# Side-chain swaps in a minibinder against a HicB-like antitoxin domain

The binder covered a target surface made of a helix bearing leucines and acidic residues, a neighbouring loop, and a few short strands. The target was a bacterial protein containing a HicB-like antitoxin domain, and the binder was a 76-residue miniprotein. Every structure and binding effect here was computed, and none was measured.

Target sequence: MKYTVVIQWSEEDRCFVVFLPEFEDVMQPVTHGDSYEEAIYNAREVLELLIDSCQAEGKPLPTTKKLERLFQPA

Starting binder, the first working design: ESVRERAVREFIKRAKRFYGYKNVSPKDFDVEVKEWVDKKGKYYEFIVRRKGTNEIFTVFYRDDKVKGILLSLANQ

## Round 1: E45K and I69F

For E45K with I69F, the predicted binding verdict was unfavorable. Binder Glu45, on strand 2, had sat near the like-charged target Glu57. Binder Ile69, on strand 4, had packed against target Met27 and paired with its backbone. The variant had no reliable pose to explain the loss and was dropped.

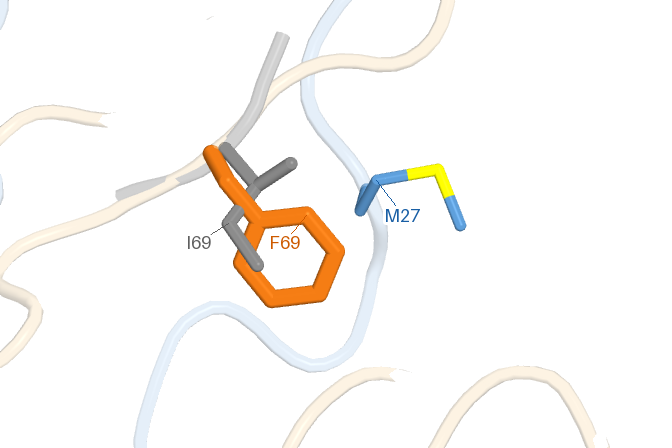
I69F overlaid on the earlier pose near target Met27, with the old side chain gray, the new one orange and the target blue. Throughout, dashed lines are the polar contacts of just the one model drawn; the text goes by what most predictions agree on, which may be fewer bonds.

## Round 2: W36K

Per the model, binding after W36K moved neither up nor down. On binder strand 1, Trp36 had rested on target Ala56 and Glu57, whereas lysine formed a salt bridge with Glu57. The charge pair may have roughly repaid the lost packing. Tryptophan stayed.

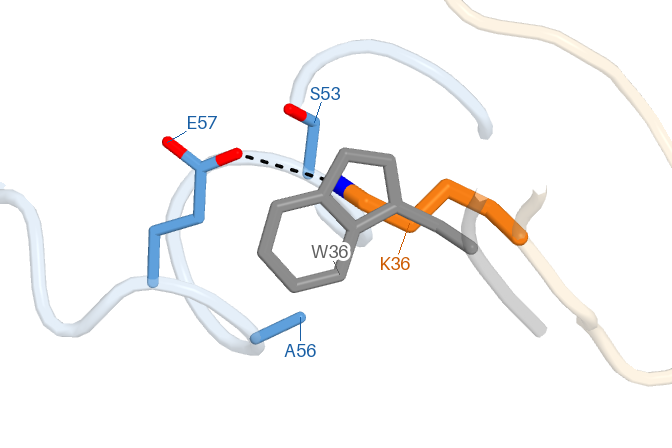
W36K beside target Ser53, Ala56 and Glu57.

## Round 3: Y19A and D38E

Following Y19A and D38E, the binder was expected to bind far less tightly. Tyr19, on its first helix, had touched target Met27 and Gln28 and hydrogen-bonded to the Pro29 backbone, a bond alanine's side chain cannot make. The swap at binder loop position 38 preserved a negative charge that had lain near target Asp52. No dependable pose emerged, and neither swap was kept.

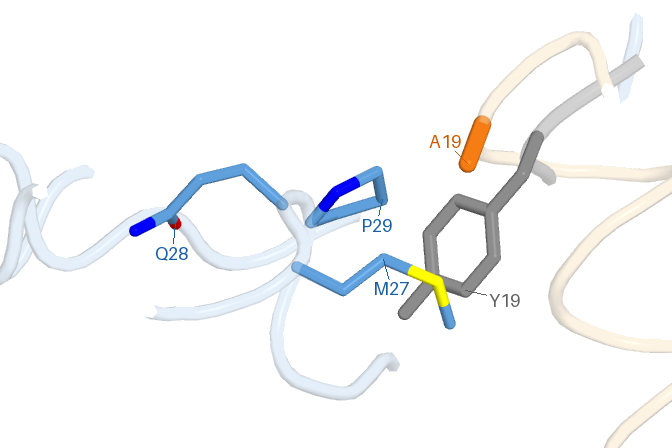
Y19A with target Met27, Gln28 and Pro29.

## Round 4: Y43M and F60R

The computed effect of Y43M and F60R on affinity was detrimental. Both rings had reached from the binder's strands to the target helix: Tyr43 to target Leu49, and Phe60 to target Leu49, Leu50 and Ser53. Arginine plausibly suited those leucines poorly, but the pose was uncertain and neither swap was tested alone. Both rings stayed.

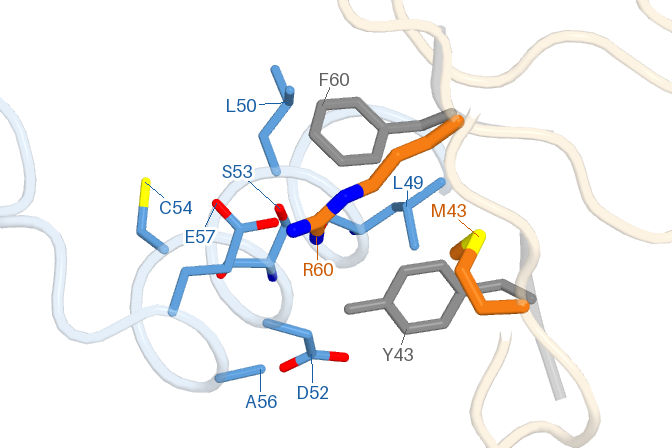
F60R and Y43M overlaid on the earlier pose near target Leu49, Leu50, Asp52 and Ser53.

## Round 5: R62N and L70D

The model's verdict on R62N with L70D was unfavorable. Binder Arg62, on strand 3, had only grazed target Leu49, while binder Leu70, on strand 4, had leaned on target Val26. A carboxylate there may have been costly, though the variant could not be placed reliably. The pair was discarded.

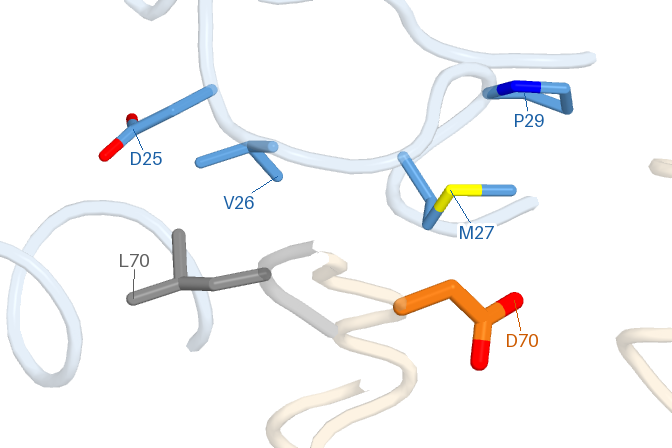
L70D overlaid on the earlier pose near target Asp25, Val26 and Met27.

## Round 6: E45K

Modelled binding moved upward after E45K alone. Where binder Glu45 had faced the negative charge of target Glu57, lysine made a salt bridge to it, and also packed against and hydrogen-bonded to target Ser53. Binder Tyr43 gained a hydrogen bond to target Asp52.

Turning repulsion into attraction was the likely benefit, and this became the working design. The result also suggested that I69F had been the liability in round 1.

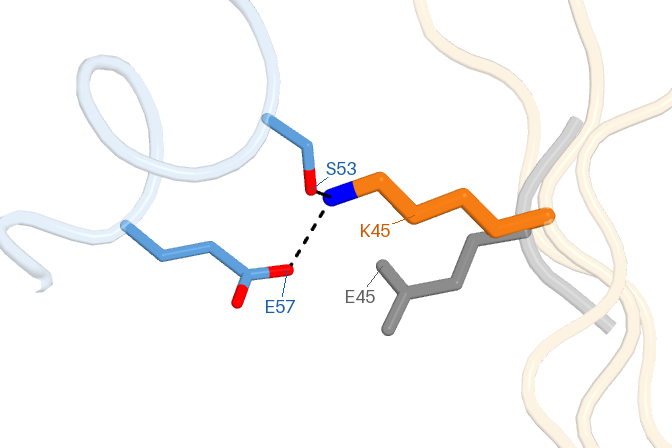
E45K with target Ser53 and Glu57.

## Round 7: K67A

Following K67A, the binder was predicted to hold the target less tightly. Its strand 4 lysine had packed against target Glu45 and Leu49 and formed a salt bridge with that glutamate. Alanine retained only the leucine contact, and the bridge from binder Lys40 to target Glu48 also disappeared. Lost charge pairing probably explained the drop, and Lys67 stayed.

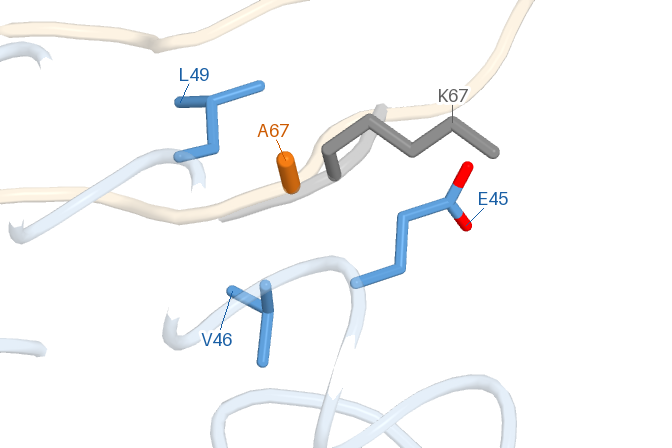
K67A beside target Glu45, Val46 and Leu49.

## Round 8: L70F

The expected effect of L70F on affinity was detrimental. In the working design, binder Leu70 touched target Asp25, Val26 and Leu50, and phenylalanine touched the same residues. The contacts did not explain the loss, and leucine was retained.

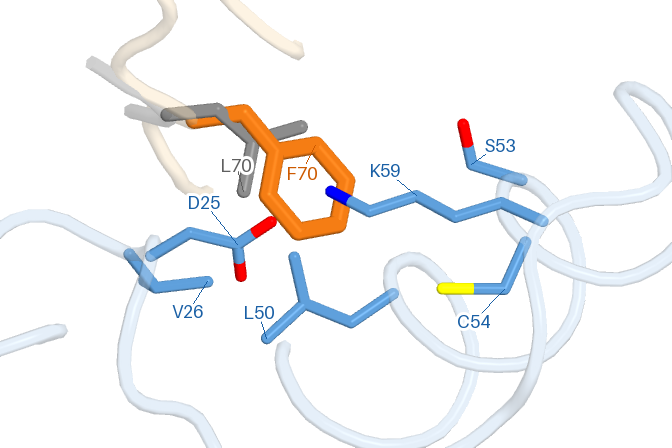
L70F among target Asp25, Val26 and Leu50.

## Round 9: W36R and L71S

For W36R with L71S, the predicted verdict was strongly favorable. Binder Trp36 had by now touched only target Ala56; arginine kept that contact and added packing and a salt bridge with target Glu57. In the binder's terminal loop, Leu71 had packed against target Met27 and paired with the Asp25 backbone, whereas serine hydrogen-bonded to target Gln28.

The pose shifted as well. Binder Lys34 reached target Glu57, binder Ile69 paired with the backbone of target Val30, and binder Leu70 sat among target Phe23, Glu24, Val30 and Leu50. The gain may have come from this whole rearrangement, and neither swap could be credited alone. Both entered the working design alongside E45K.

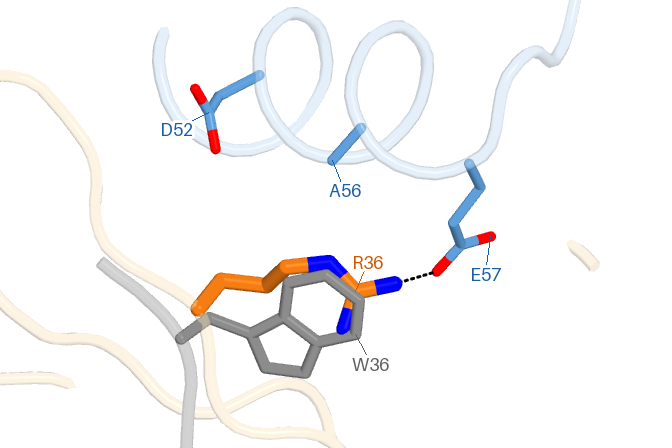
W36R with target Asp52, Ala56 and Glu57.

## Round 10: L70V

Per the model, binding fell sharply after L70V. Binder Leu70 had occupied the largely hydrophobic patch around target Phe23, Val30 and Leu50, but valine touched only target Asp25. Shorter and branched nearer the backbone, it probably could not reach as far. The salt bridge from binder Lys34 to target Glu57 also went, and the swap was dropped.

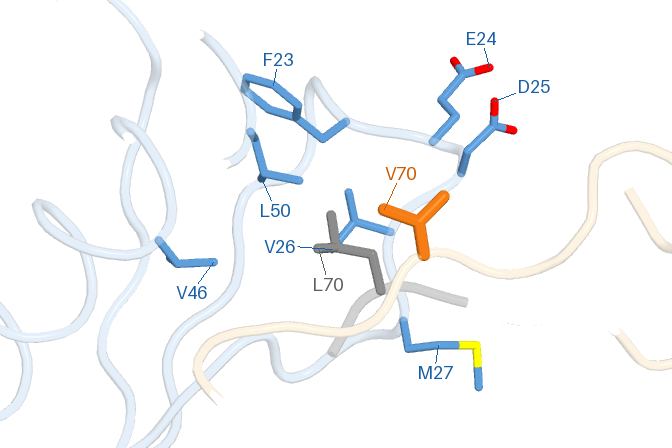
L70V near target Phe23, Glu24, Asp25 and Leu50.

## Round 11: Y19A

With Y19A alone, the binder was expected to bind far less tightly. Its Tyr19 had packed against target Gln28 and Pro29 and hydrogen-bonded to the Pro29 backbone. The variant had no trustworthy pose, but unlike round 3, this loss could be assigned to removing the tyrosine, which stayed.

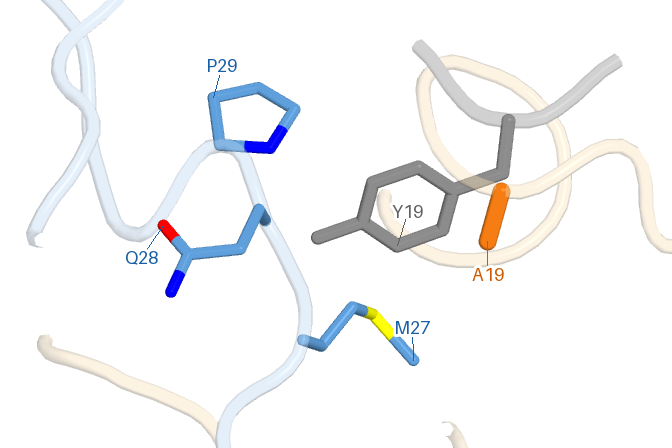
Y19A beside target Met27, Gln28 and Pro29.

## Round 12: I69M and L70K

The computed effect of I69M and L70K on affinity was severely detrimental. The backbone at binder position 69 switched partners from target Val30 to Met27. Binder Lys70 bridged to target Asp25, but lacked leucine's contacts with target Phe23 and Val30 and lay near the positive target Lys59. The new charge pair apparently could not compensate, and neither swap was kept.

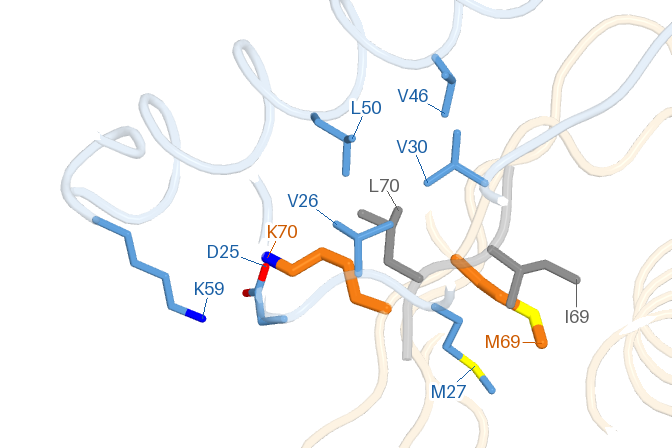
L70K and I69M with target Asp25, Met27, Val30 and Lys59.

## Round 13: S72T and L73E

Looking at S72T with L73E, the modelled verdict was strongly unfavorable. Binder loop residue Ser72 had touched target Glu24 and hydrogen-bonded to both the backbone and side chain of target Asp25. Threonine made no lasting contact, nor did binder residue 73 before or after. An extra methyl group or an added acid near this acidic loop could have been responsible. Both swaps were discarded.

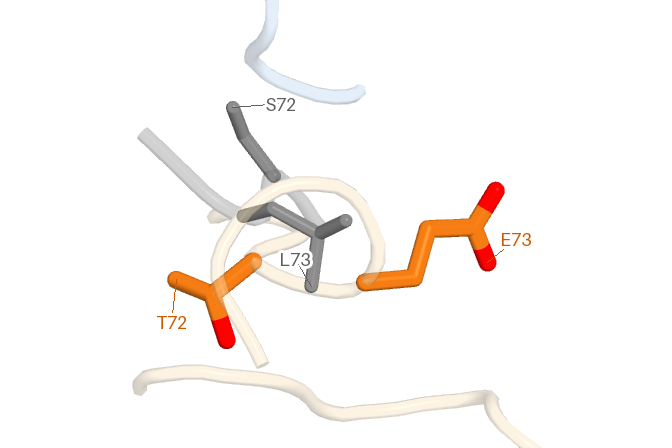
S72T and L73E, with the old binder overlaid on the new pose and no target residue close enough to draw.

## Round 14: Y19W and S71I

Predicted binding moved steeply downward after Y19W and S71I. Binder Trp19 merely brushed target Pro29, without tyrosine's hydrogen bond. Binder Ile71 traded serine's bond to target Gln28 for packing and backbone pairing with target Met27. Each swap removed a bonding hydroxyl, so either might have mattered, and neither was carried forward.

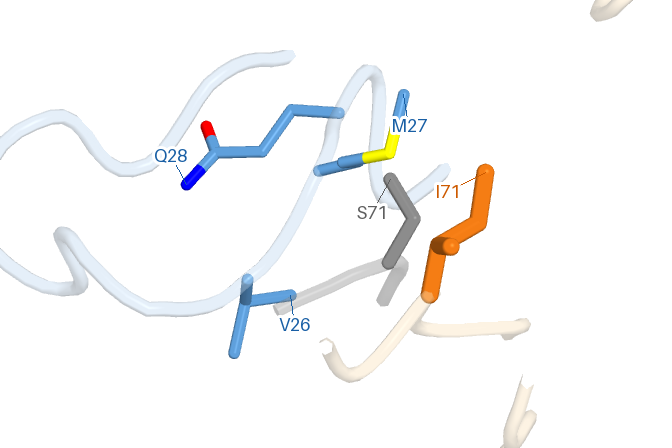
S71I with target Val26, Met27 and Gln28.

## Round 15: F18N

Following F18N, much weaker binding was predicted. On the binder's first helix, Phe18 had nestled among target Asp13, Cys15, Val17, Pro29 and His32. Asparagine touched only target Met27 in a shifted pose, and binder Tyr19 lost its hydrogen bond. A small polar amide seemed unable to replace the ring as an anchor, so phenylalanine stayed.

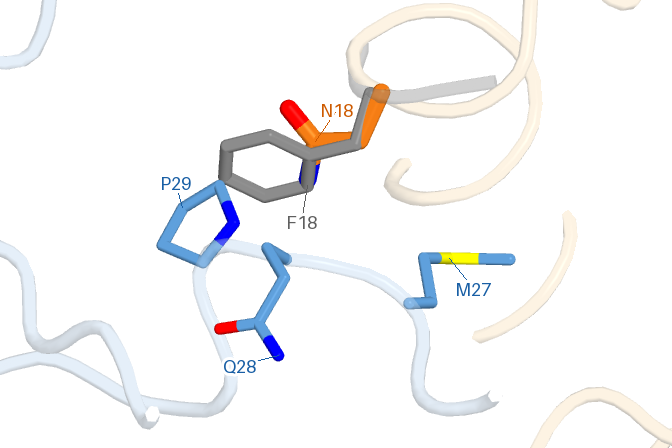
F18N near target Met27, Gln28 and Pro29, with the old binder overlaid on the new pose.

## Round 16: R62M and S71Q

The expected effect of R62M and S71Q on affinity was very harmful. Binder Arg62 had made only glancing contact with target Leu49, while binder Ser71 had bonded to target Gln28. Glutamine may have been too long to reproduce that bond, but no reliable pose was available to check. The working design stood.

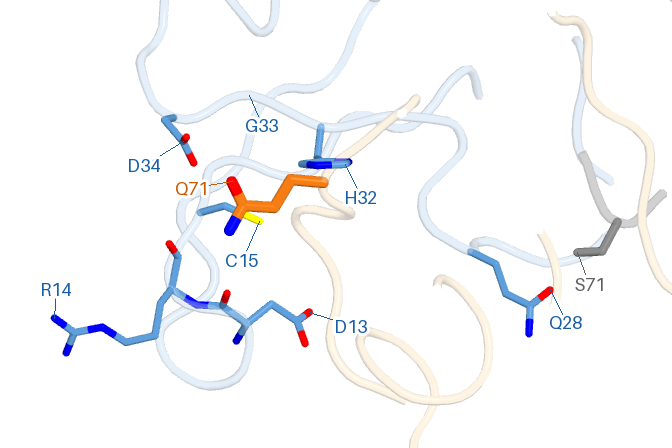
S71Q overlaid on the earlier pose, with target residues including Gln28 and His32.

## Round 17: R17G and L70F

For R17G with L70F, the computed verdict was strongly unfavorable. Binder Arg17, on the first helix, had hydrogen-bonded to the backbone of target Asp13, which glycine scarcely reached. Binder Phe70 met target Val26 and Leu50 but missed Phe23 and Val30. The pose moved, and binder Lys34 and Arg36 lost their bridges to target Glu57. Either swap could have contributed, and both were dropped.

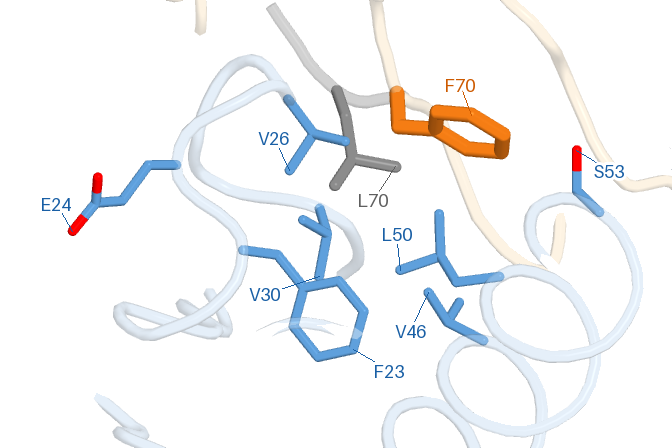
L70F among target Phe23, Val26, Val30 and Leu50.

## Round 18: D38R and N75Y

Per the model, binding dropped far below the working design after D38R and N75Y. Binder Asp38 had rested against target Asp52, yet arginine found no stable partner despite its complementary charge. Binder loop position 75 had no lasting contact either way. The pose shifted and binder Arg36 lost its bridge to target Glu57, for reasons the contacts left unclear. Neither swap stayed.

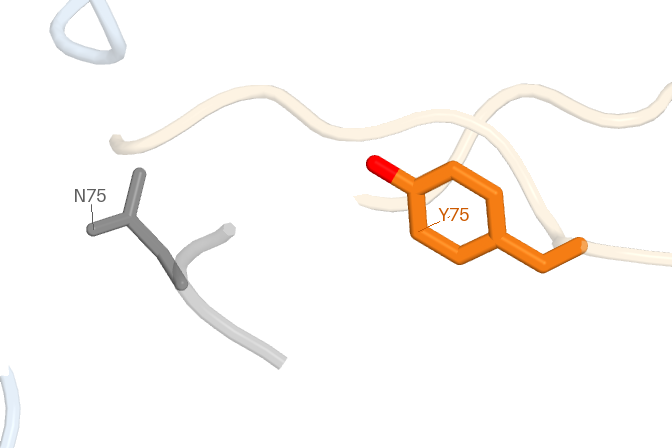
N75Y, with the old binder overlaid on the new pose and no target residue near enough to draw.

## Round 19: R36I and I69M

Following R36I and I69M, the binder was predicted to bind far less tightly. Its Ile36 lost arginine's packing on target Ala56 and the salt bridge with target Glu57. As in round 12, binder Met69 paired with target Met27 instead of Val30. The pose shifted, the two effects could not be separated, and the pair was rejected.

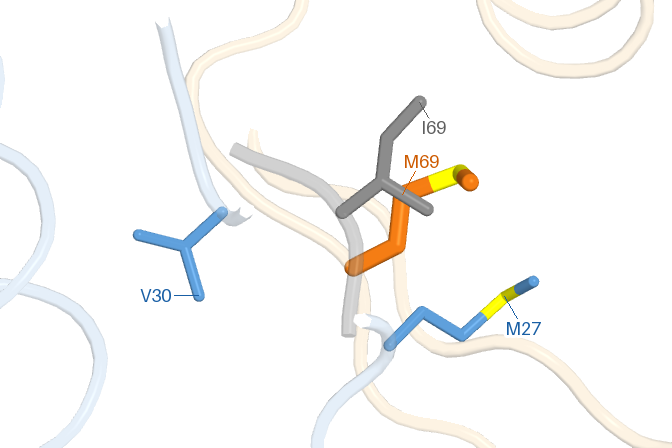
I69M with target Met27 and Val30.

## The design with E45K, W36R and L71S

The best design came from round 9. Its predicted binding was far better than the starting binder's, and its interface was modelled with confidence.

Final sequence: ESVRERAVREFIKRAKRFYGYKNVSPKDFDVEVKERVDKKGKYYKFIVRRKGTNEIFTVFYRDDKVKGILSSLANQ

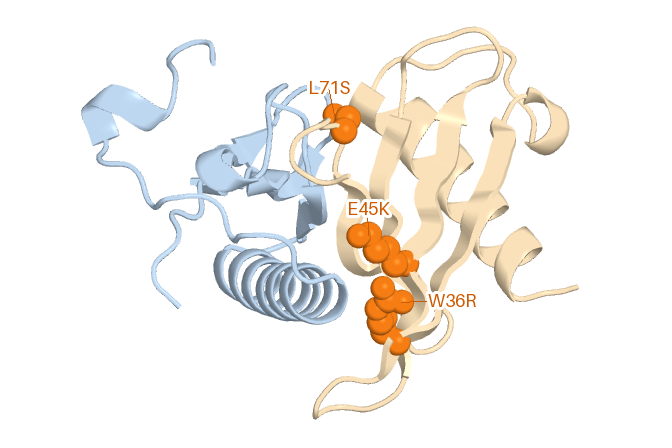
The whole final complex, with the target pale blue, the binder pale orange and the side chains changed by W36R, E45K and L71S as orange spheres.

## What this target wanted from a binder

Along the target's acidic helix, the predictions favored well-placed positive charges: binder Lys45, Arg36 and Lys34 toward target Glu57, and binder Lys67 toward target Glu45. Single swaps supported Lys45 and Lys67 most directly. Charge was no guarantee, since W36K was neutral and the pair containing D38R fared badly. Nearby, binder Tyr43 and Phe60 covered the helix's leucines with aromatic rings.

Over the target's loop and strands, the predictions favored binder Phe18 for broad aromatic packing, Tyr19 for its ring and hydroxyl, and Leu70 for hydrophobic fit. Paired swaps gave less direct support to binder Ile69 at the backbone pairing and to small hydrogen-bonding serines at 71 and 72.

The changes the model disfavored were an acid facing target Glu57, loss of the rings at binder positions 18 and 19, trimming binder Lys67, and replacing binder Leu70 with a shorter, aromatic or (in paired swaps) charged side chain.